Designing a nanobody against a bacterial CoA transferase

The target is subunit B of succinyl-CoA:3-ketoacid coenzyme A transferase from a Bacillota bacterium, possibly just one domain of it.

Target sequence: MDATILGALEVDQTGSIANWAIPFAEGKYLPGMGGAMDLVGGARKVIAILQHCDKQGGSKILRTCSLPLTGRGVVSTIITELAVFRVDSEGLVLEELTEDMTVEELRSVTDAEFRVPPGGPRRYDTGA

The site spans several strands, which carry I5, I49, I79, V84 and E96, and nearby loops, which carry Q51, E81, E99 and Y124. The binder is a nanobody, whose variable loops are called CDR1, CDR2 and CDR3.

Starting nanobody: EVQLVESGGGLVQAGGSLRLSCVASGINARLRAMAWYRQPPGNERDWVATIILRDTGYADSVKGRFTVSRDNAKNTLYLQMNSLEPEDTATYYCWDMVFGIWGQGTLVTVSS

Co-folded model of the target and the binder:
């Protein structure tokens, strides 16, 4: 796998990522969290993985990150429990959407703008 | 709440094979970004394999012997383990990267 995998507090539509709060959590280890700074140079893709919304229901997929950035414009793929986004030069493209949600419902919980590809997003692939 | 339950562990002789399963349940529990870890007795958890969307990756110690796969219709992650050796003895855990949760583990014992 030619990818760098990052956990995040926020990611935005330019592919910028913030995970600053993780370093000042006292003594806590976050398993599987690769730092973008530790994997610089070799990776072909940078994948941000996070839950879509915070505990208050606010989107973590933003128009613009509100926290200090860990990486600027580095993310190529965003994976949440609701959706998969690709980041290109024009912003986010919705590539996959969970089977129980409409695009309109996804927009209602997503701060970032995103485009829908011709024919719509894939639904979660059941292998049928 | 999202839960992960591993199964398929047991006692196997060296050179044998096992297939482990990890079934995910709960709202929005989909297997987009998953990993297998193992914890040998008295040791730390070690990374074994990762599957993110359609891409896979393996620890050097298991490449060519272990295969991670997923059946989305059954919401089940698999680890096919072939050519097992005593050093593969461990409790195996699946891990969901989106939710940051672990399963309870399934014990694999490989005897010589």
């Amino acid at each position: 796998m030619d990818a760098t995998i990052l956990g995040a507090l926020e990611v935005d539509q330019t592919g910028s990522i913030a995970n600053w709060a993780i370093p000042f959590a006292e003594g806590k280890y976050l398993p599987g969290m690769g730092g973008a700074m530790d994997l610089v140079g070799g990776a072909r893709k940078v994948i941000a993985i996070l839950q879509h919304c915070d505990k208050q229901g606010g989107s973590k997929i933003l128009r613009t990150c509100s926290l200090p950035l860990t990486g600027r414009g580095v993310v190529s793929t965003i994976i949440t429990e609701l959706a998969v986004f690709r980041v290109d030069s024009e912003g986010l493209v919705l590539e996959e959407l969970t089977e129980d949600m409409t695009v309109e419902e996804l927009r209602s919980v997503t701060d970032a703008e995103f485009r829908v590809p011709p024919g719509g997003p894939r639904r979660y692939d059941t292998g049928a | 709440e999202v839960q992960l339950v591993e199964s398929g562990g047991g006692l196997v002789q060296a050179g044998g094979s096992l297939r482990l399963s990890c079934v995910a349940s709960g709202i929005n529990a989909r297997l987009r970004a998953m990993a297998w870890y193992r914890q040998p007795p008295g040791n730390e958890r070690d990374w074994v394999a990762t599957i993110i969307l359609r891409d896979t990756g393996y620890a050097d110690s298991v490449k060519g012997r272990f295969t991670v796969s997923r059946d989305n219709a059954k919401n089940t992650l698999y680890l096919q383990m072939n050519s097992l050796e005593p050093e593969d003895t461990a409790t195996y855990y699946c891990w969901d990267m989106v939710f940051g949760i672990w399963g309870q583990g399934t014990l694999v014992t490989v005897s010589s």

All structures and outcomes here come from computation, not from measurement. Numbering is sequential along each chain rather than following an antibody scheme. Each candidate alters the working design, the best nanobody so far, and is compared with it.

What happens with R30P and L31V in CDR1? R30 forms a salt bridge with target E99 and rests on Y124, while the backbone of L31 hydrogen-bonds to Y124.

Prediction: The candidate underperforms in silico. P30 touches target Y124 and T126 but cannot form the salt bridge, and V31 only grazes Y124. Losing these polar links probably hurts, though the two changes cannot be judged separately.

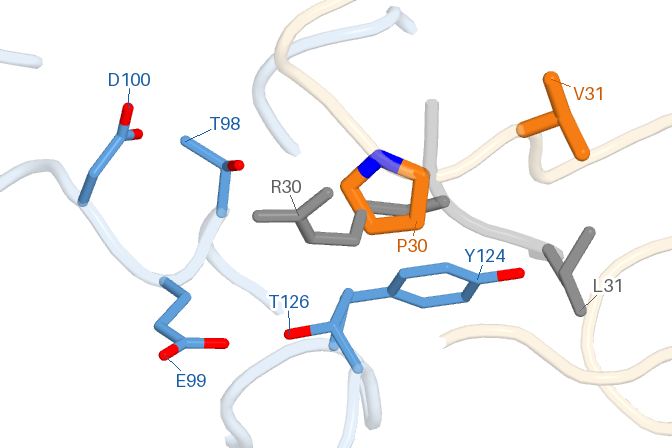
R30P and L31V near target E99, Y124 and T126, with old side chains gray, new ones orange and target residues blue. In every panel, a dashed line is a polar contact in that particular model; a bond that most other predictions lack is treated as absent in the text.

How do R32G in CDR1 and V98L in CDR3 fare? R32 lies against target I79 and Y124, hydrogen-bonds to the backbone of T80 and E81, and pairs with E96. V98 sits among target I49, Q51, T80 and E81.

Prediction: In silico, the pair underperforms by a wide margin. No reliable binding pose emerges. Glycine removes a well-connected side chain and leucine branches differently from valine, so either could be responsible.

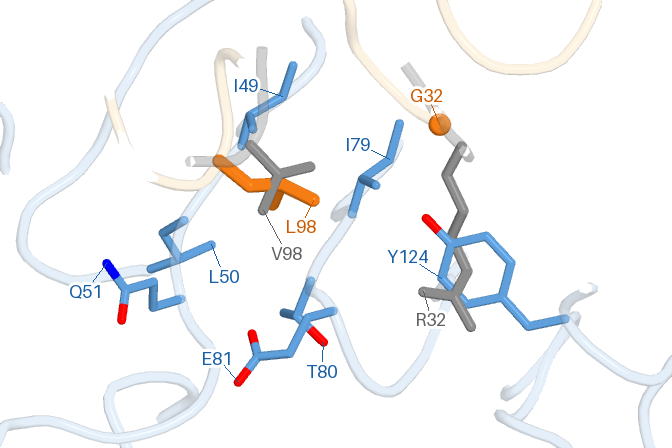
V98L and R32G beside target I49, Q51, I79, E81 and Y124.

What about R32Q alone, which puts a neutral side chain where arginine reaches target E96 and the backbone of T80 and E81?

Prediction: This change underperforms in silico. Q32 keeps only the contact with target Y124, and the nanobody shifts. Its R30 trades the bridge to target E99 for a hydrogen bond to target T98, and L31 loses its bond to Y124. Glutamine probably lacks the charge or reach for this acidic spot.

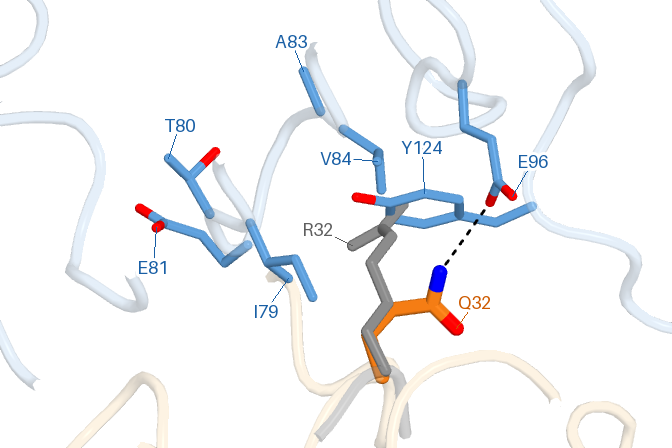
R32Q with target I79, T80, E81, E96 and Y124.

What does D55S do in CDR2, where the aspartate touches target M1 and forms a salt bridge with K45?

Prediction: It matches the working design in silico and is not kept. S55 rests against target L39 instead, suggesting that the salt bridge contributes little.

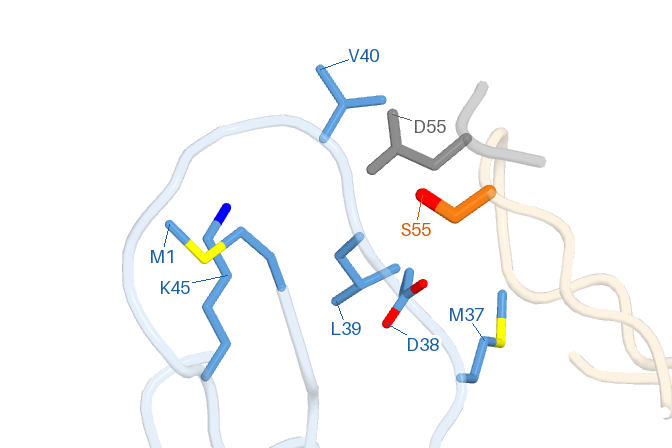
D55S near target M1, L39 and K45.

How does CDR2 respond to T50N and I52F? T50 brushes target M1, and I52 packs against M1 and I5.

Prediction: The result underperforms in silico. N50 finds no stable partner, while F52 meets target I5 and I47. Binder A33 loses target I49, and D55 loses M1 and K45. The larger ring may displace its neighbors, but its effect is not isolated.

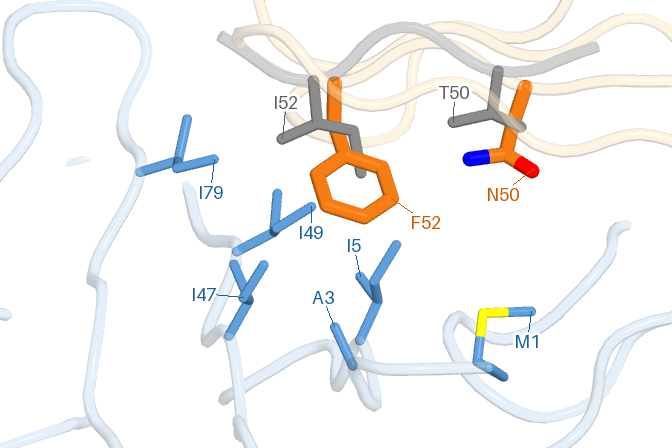
I52F and T50N near target M1, I5, I47 and I49.

What follows from N28D in CDR1 and L53E in CDR2? N28 leans on target E81, and L53 covers I79 and V84.

Prediction: Together they underperform in silico. D28 hardly reaches target E81, and E53 sits near the similarly charged E96. The pose shifts, giving binder R30 new contacts but breaking the salt bridges to target E99 and K45. Repulsion from the acidic surface is a likely cause.

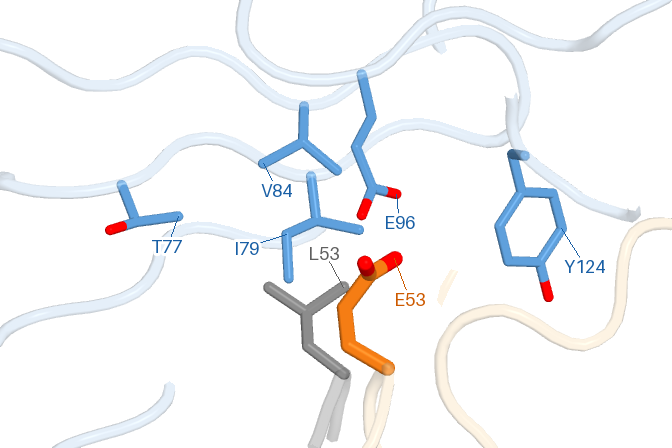
L53E beside target I79, V84 and E96.

And L31I with L53Y? L31 bonds through its backbone to target Y124, while L53 lies on the nonpolar I79 and V84.

Prediction: This candidate outperforms the working design in silico and replaces it. I31 retains the backbone bond. Y53 packs against target V84 and E96 and hydrogen-bonds to E95 and R122. Framework N75 gains a bond to target Y124, while binder R32 loses touch with it. The new bonds might help, but neither change can be credited alone.

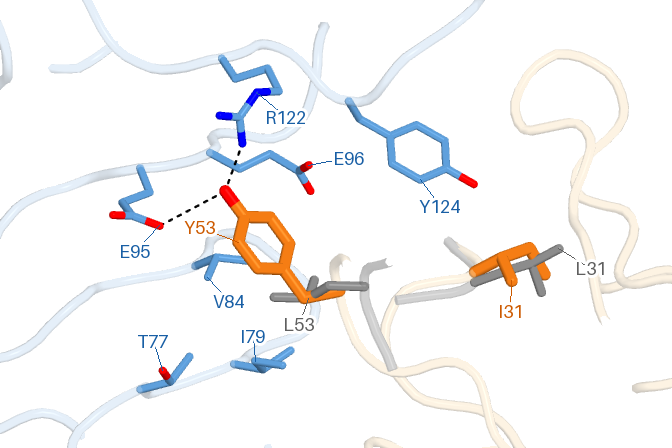
L53Y and L31I with target V84, E95, E96, R122 and Y124.

Where do N28H and V98I lead? N28 contacts target E81, and V98 nestles among I49, Q51, T80 and E81.

Prediction: The pair outperforms in silico, and both changes are carried forward. H28 reaches target L82 as well as E81. I98 keeps valine's partners and its branching next to the backbone, while adding a carbon. Fuller packing at either position could explain the gain.

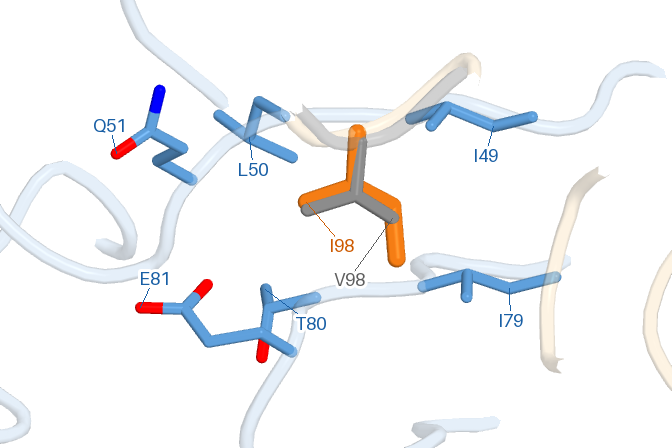
V98I among target I49, Q51, T80 and E81.

What is the effect of A33H in CDR1 with F99L in CDR3? The small A33 touches target I49, and the ring of F99 lies on Q51 and E81.

Prediction: The combination underperforms severely in silico, with no dependable pose. Histidine may crowd a space suited to alanine, leucine may fail to replace a flat ring, or both.

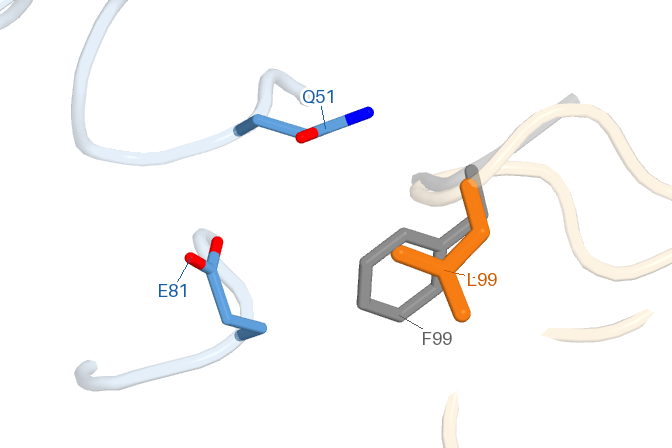
F99L next to target Q51 and E81.

How does M97F fare in CDR3, where methionine packs against target I49?

Prediction: In silico it is about level with the working design, which stays unchanged. F97 keeps target I49 and adds L30, and binder Y53 shows a hydrogen bond to target E95. There seems to be room for a ring, but no clear reward.

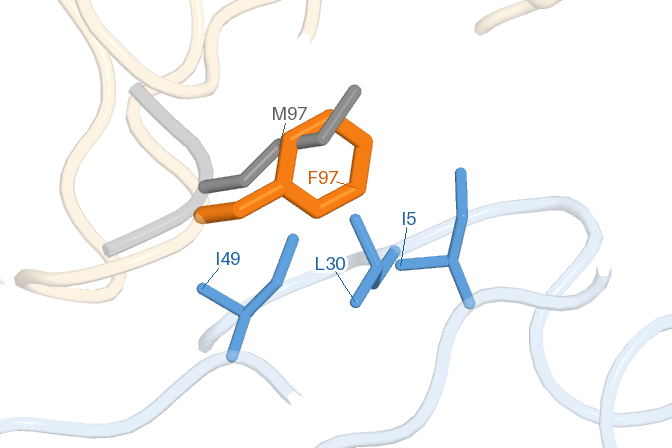
M97F with target I5, L30 and I49.

What happens with R32K, given that the arginine now packs on target I79 and forms a salt bridge with E96?

Prediction: The candidate holds even in silico and is not adopted. K32 hydrogen-bonds to the backbone of target T80 and touches Y124, while binder N75 loses its bond to Y124. Since lysine is tolerated and glutamine is not, a long, positive side chain probably matters more than the particular bridge to E96.

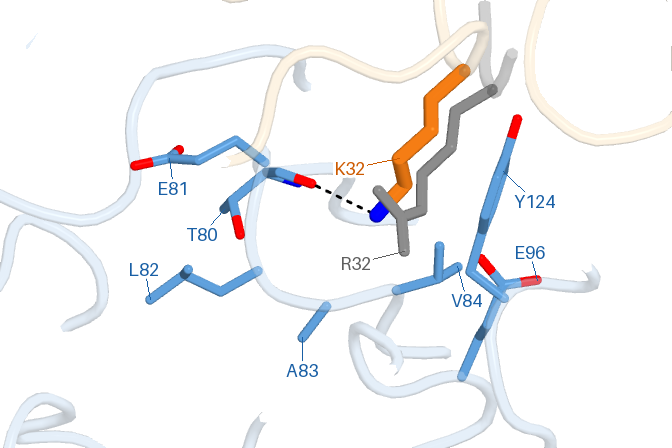
R32K near target T80, E81, E96 and Y124.

What about T56R in CDR2 with I98K in CDR3? T56 now only skims target M1, whereas I98 is surrounded by I49, Q51, T80 and E81.

Prediction: These changes underperform heavily in silico. R56 remains marginal, and K98 keeps target I49, T80 and E81 but loses Q51. Placing a charge against nonpolar I49 is the likelier problem, although it is not tested alone.

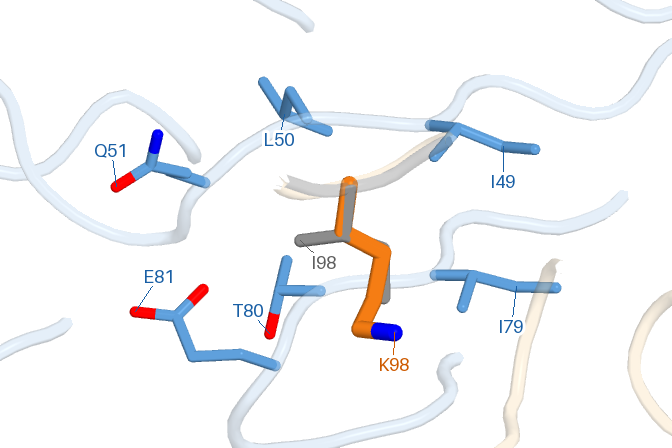
I98K among target I49, Q51, T80 and E81.

How do I98T and F99N behave? Both old residues pack against target Q51 and E81, and I98 also meets I49 and T80.

Prediction: In silico, the candidate underperforms by a large amount. The binder's T98 touches target I49, I79, T80 and E81 and bonds through its backbone to Q51. N99 also hydrogen-bonds to Q51, but loses the ring's packing. The new bonds apparently cannot make up for the nonpolar surface removed.

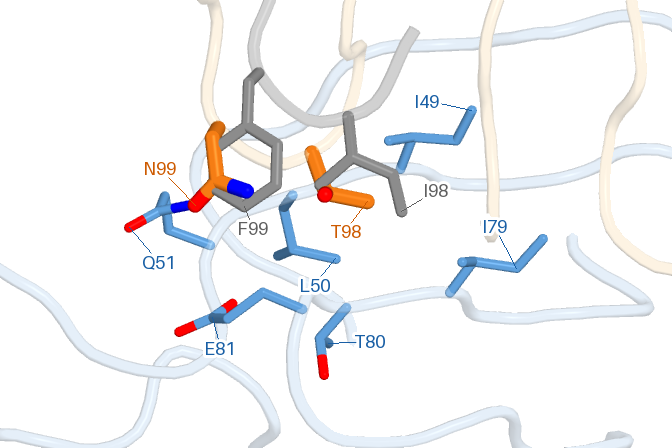
I98T and F99N beside target I49, Q51, I79, T80 and E81.

What does I98W do on its own, putting tryptophan where isoleucine meets target I49, Q51, T80 and E81?

Prediction: It drastically underperforms in silico, and no trustworthy pose is found. Here the loss belongs to a single position. The double ring is probably too bulky for the space.

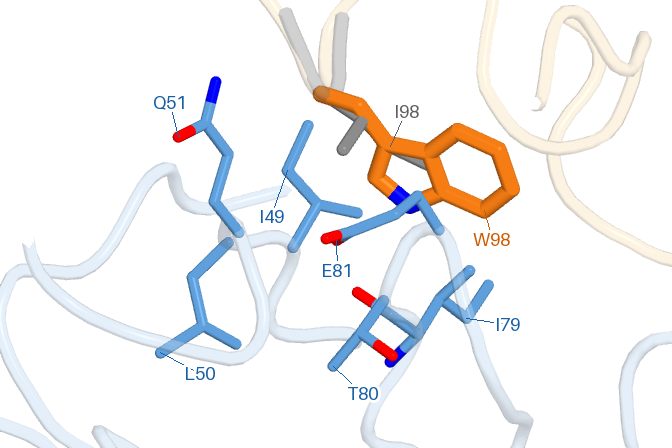
I98W with target I49, Q51, T80 and E81.

What comes of I31L in CDR1 and G100Q in CDR3? The backbone of I31 bonds to target Y124, and G100 has no consistent partner.

Prediction: The two designs perform alike in silico, so neither change is kept. L31 preserves the backbone bond, and Q100 just brushes target P23 and F24. Binder R32 regains target Y124 as N75 lets go of it. A contact made through the backbone may explain why either side chain serves at position 31.

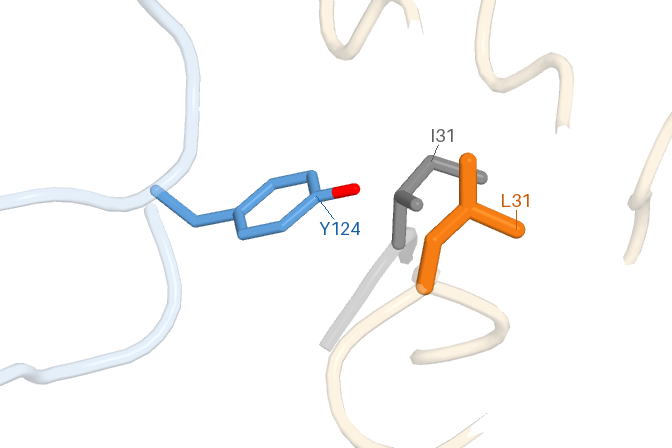
I31L next to target Y124.

How does I52F fare alongside T56Y in CDR2? I52 now packs on target I5, I47 and I49, while T56 has only a glancing contact with M1.

Prediction: This pairing underperforms in silico. F52 touches target A3, I5 and I47 but not I49, and Y56 has no lasting contact. The pose shifts, bringing binder M97 onto target I5. Both candidates containing F52 lose ground, which hints at a poor fit, though each carries a second change.

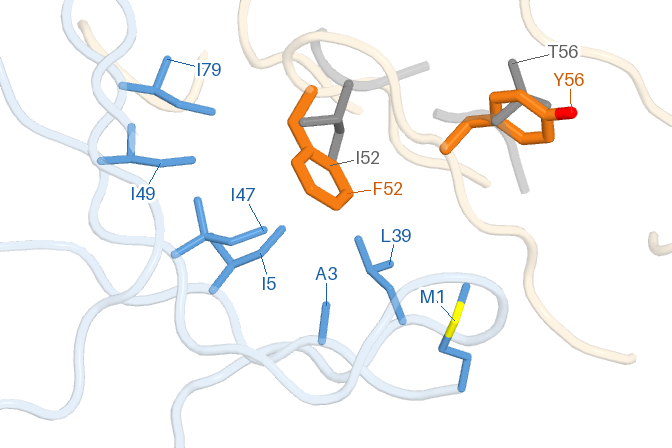
I52F and T56Y near target M1, A3, I5, I47 and I49.

And T56I with I98P? T56 sits at the fringe by target M1, and I98 lies against I49, Q51, T80 and E81.

Prediction: The candidate underperforms sharply in silico. I56 stays peripheral. P98 touches target I49, T80 and E81 and forms a backbone-to-backbone bond with Q51, while binder N75 loses its bond to Y124. Proline may distort CDR3 or fill the space poorly, but the contacts do not explain so large a drop.

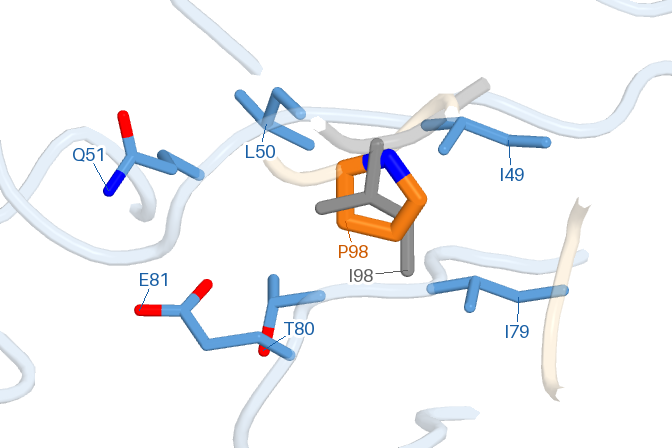
I98P among target I49, Q51, T80 and E81.

What happens with Y53L, which restores the original CDR2 residue? Y53 packs against target V84 and E96 and hydrogen-bonds to R122.

Prediction: The change outperforms the working design in silico and is kept. L53 returns to target I79 and V84. Binder R32 regains Y124, and framework N72 and A73 engage target T126, although I52 loses I47 and I49, and N75 loses Y124. Leucine likely suits this nonpolar patch better, so the earlier gain with L31I and L53Y may not have come from tyrosine.

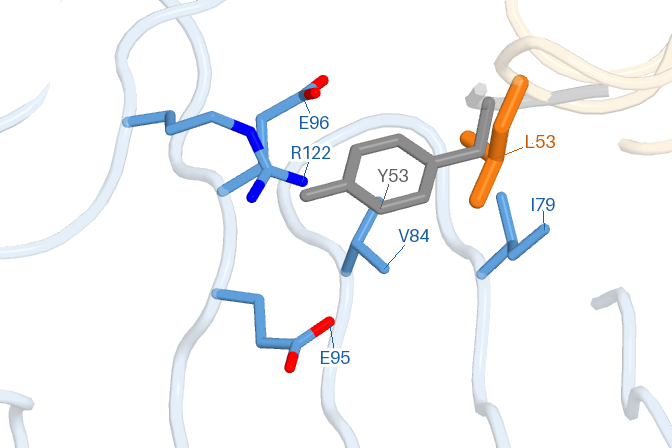
Y53L with target I79, V84, E96 and R122.

This candidate is the best overall. It differs from the starting nanobody by N28H, L31I and V98I, far outperforms it in silico, and has a confidently predicted interface.

Final nanobody: EVQLVESGGGLVQAGGSLRLSCVASGIHARIRAMAWYRQPPGNERDWVATIILRDTGYADSVKGRFTVSRDNAKNTLYLQMNSLEPEDTATYYCWDMIFGIWGQGTLVTVSS

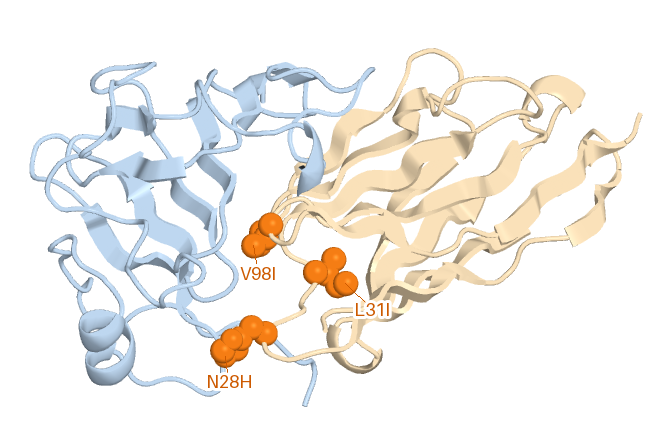
The whole final complex, with the target pale blue, the binder pale orange and side chains that differ from the start as orange spheres.

What does this target want from a binder? In CDR3, the predictions favor a compact, branched, nonpolar residue at position 98, with isoleucine in the best design, against target I49, Q51, T80 and E81. Phenylalanine lies beside it at 99, and 97 accepts methionine or phenylalanine.

In CDR1, they favor arginine or lysine at 32, near the target's acidic E81 and E96. The best design also has H28 on target E81 and L82, R30 paired with E99, the backbone of 31 bonded to Y124, and a small A33 on I49. In CDR2, they favor leucine at 53 over target I79 and V84, with isoleucine retained at 52 against I5. Framework N72 and A73 hold the target's tail from Y124 to G127, while the salt bridge at binder position 55 appears dispensable.

The predictions argue most directly against tryptophan at 98 and glutamine at 32. With less certainty, because these changes come in pairs, they also discourage polar residues or proline at 98, loss of the ring at 99, proline at 30, extra bulk at 33 or 52, and acidic residues at 28 or 53.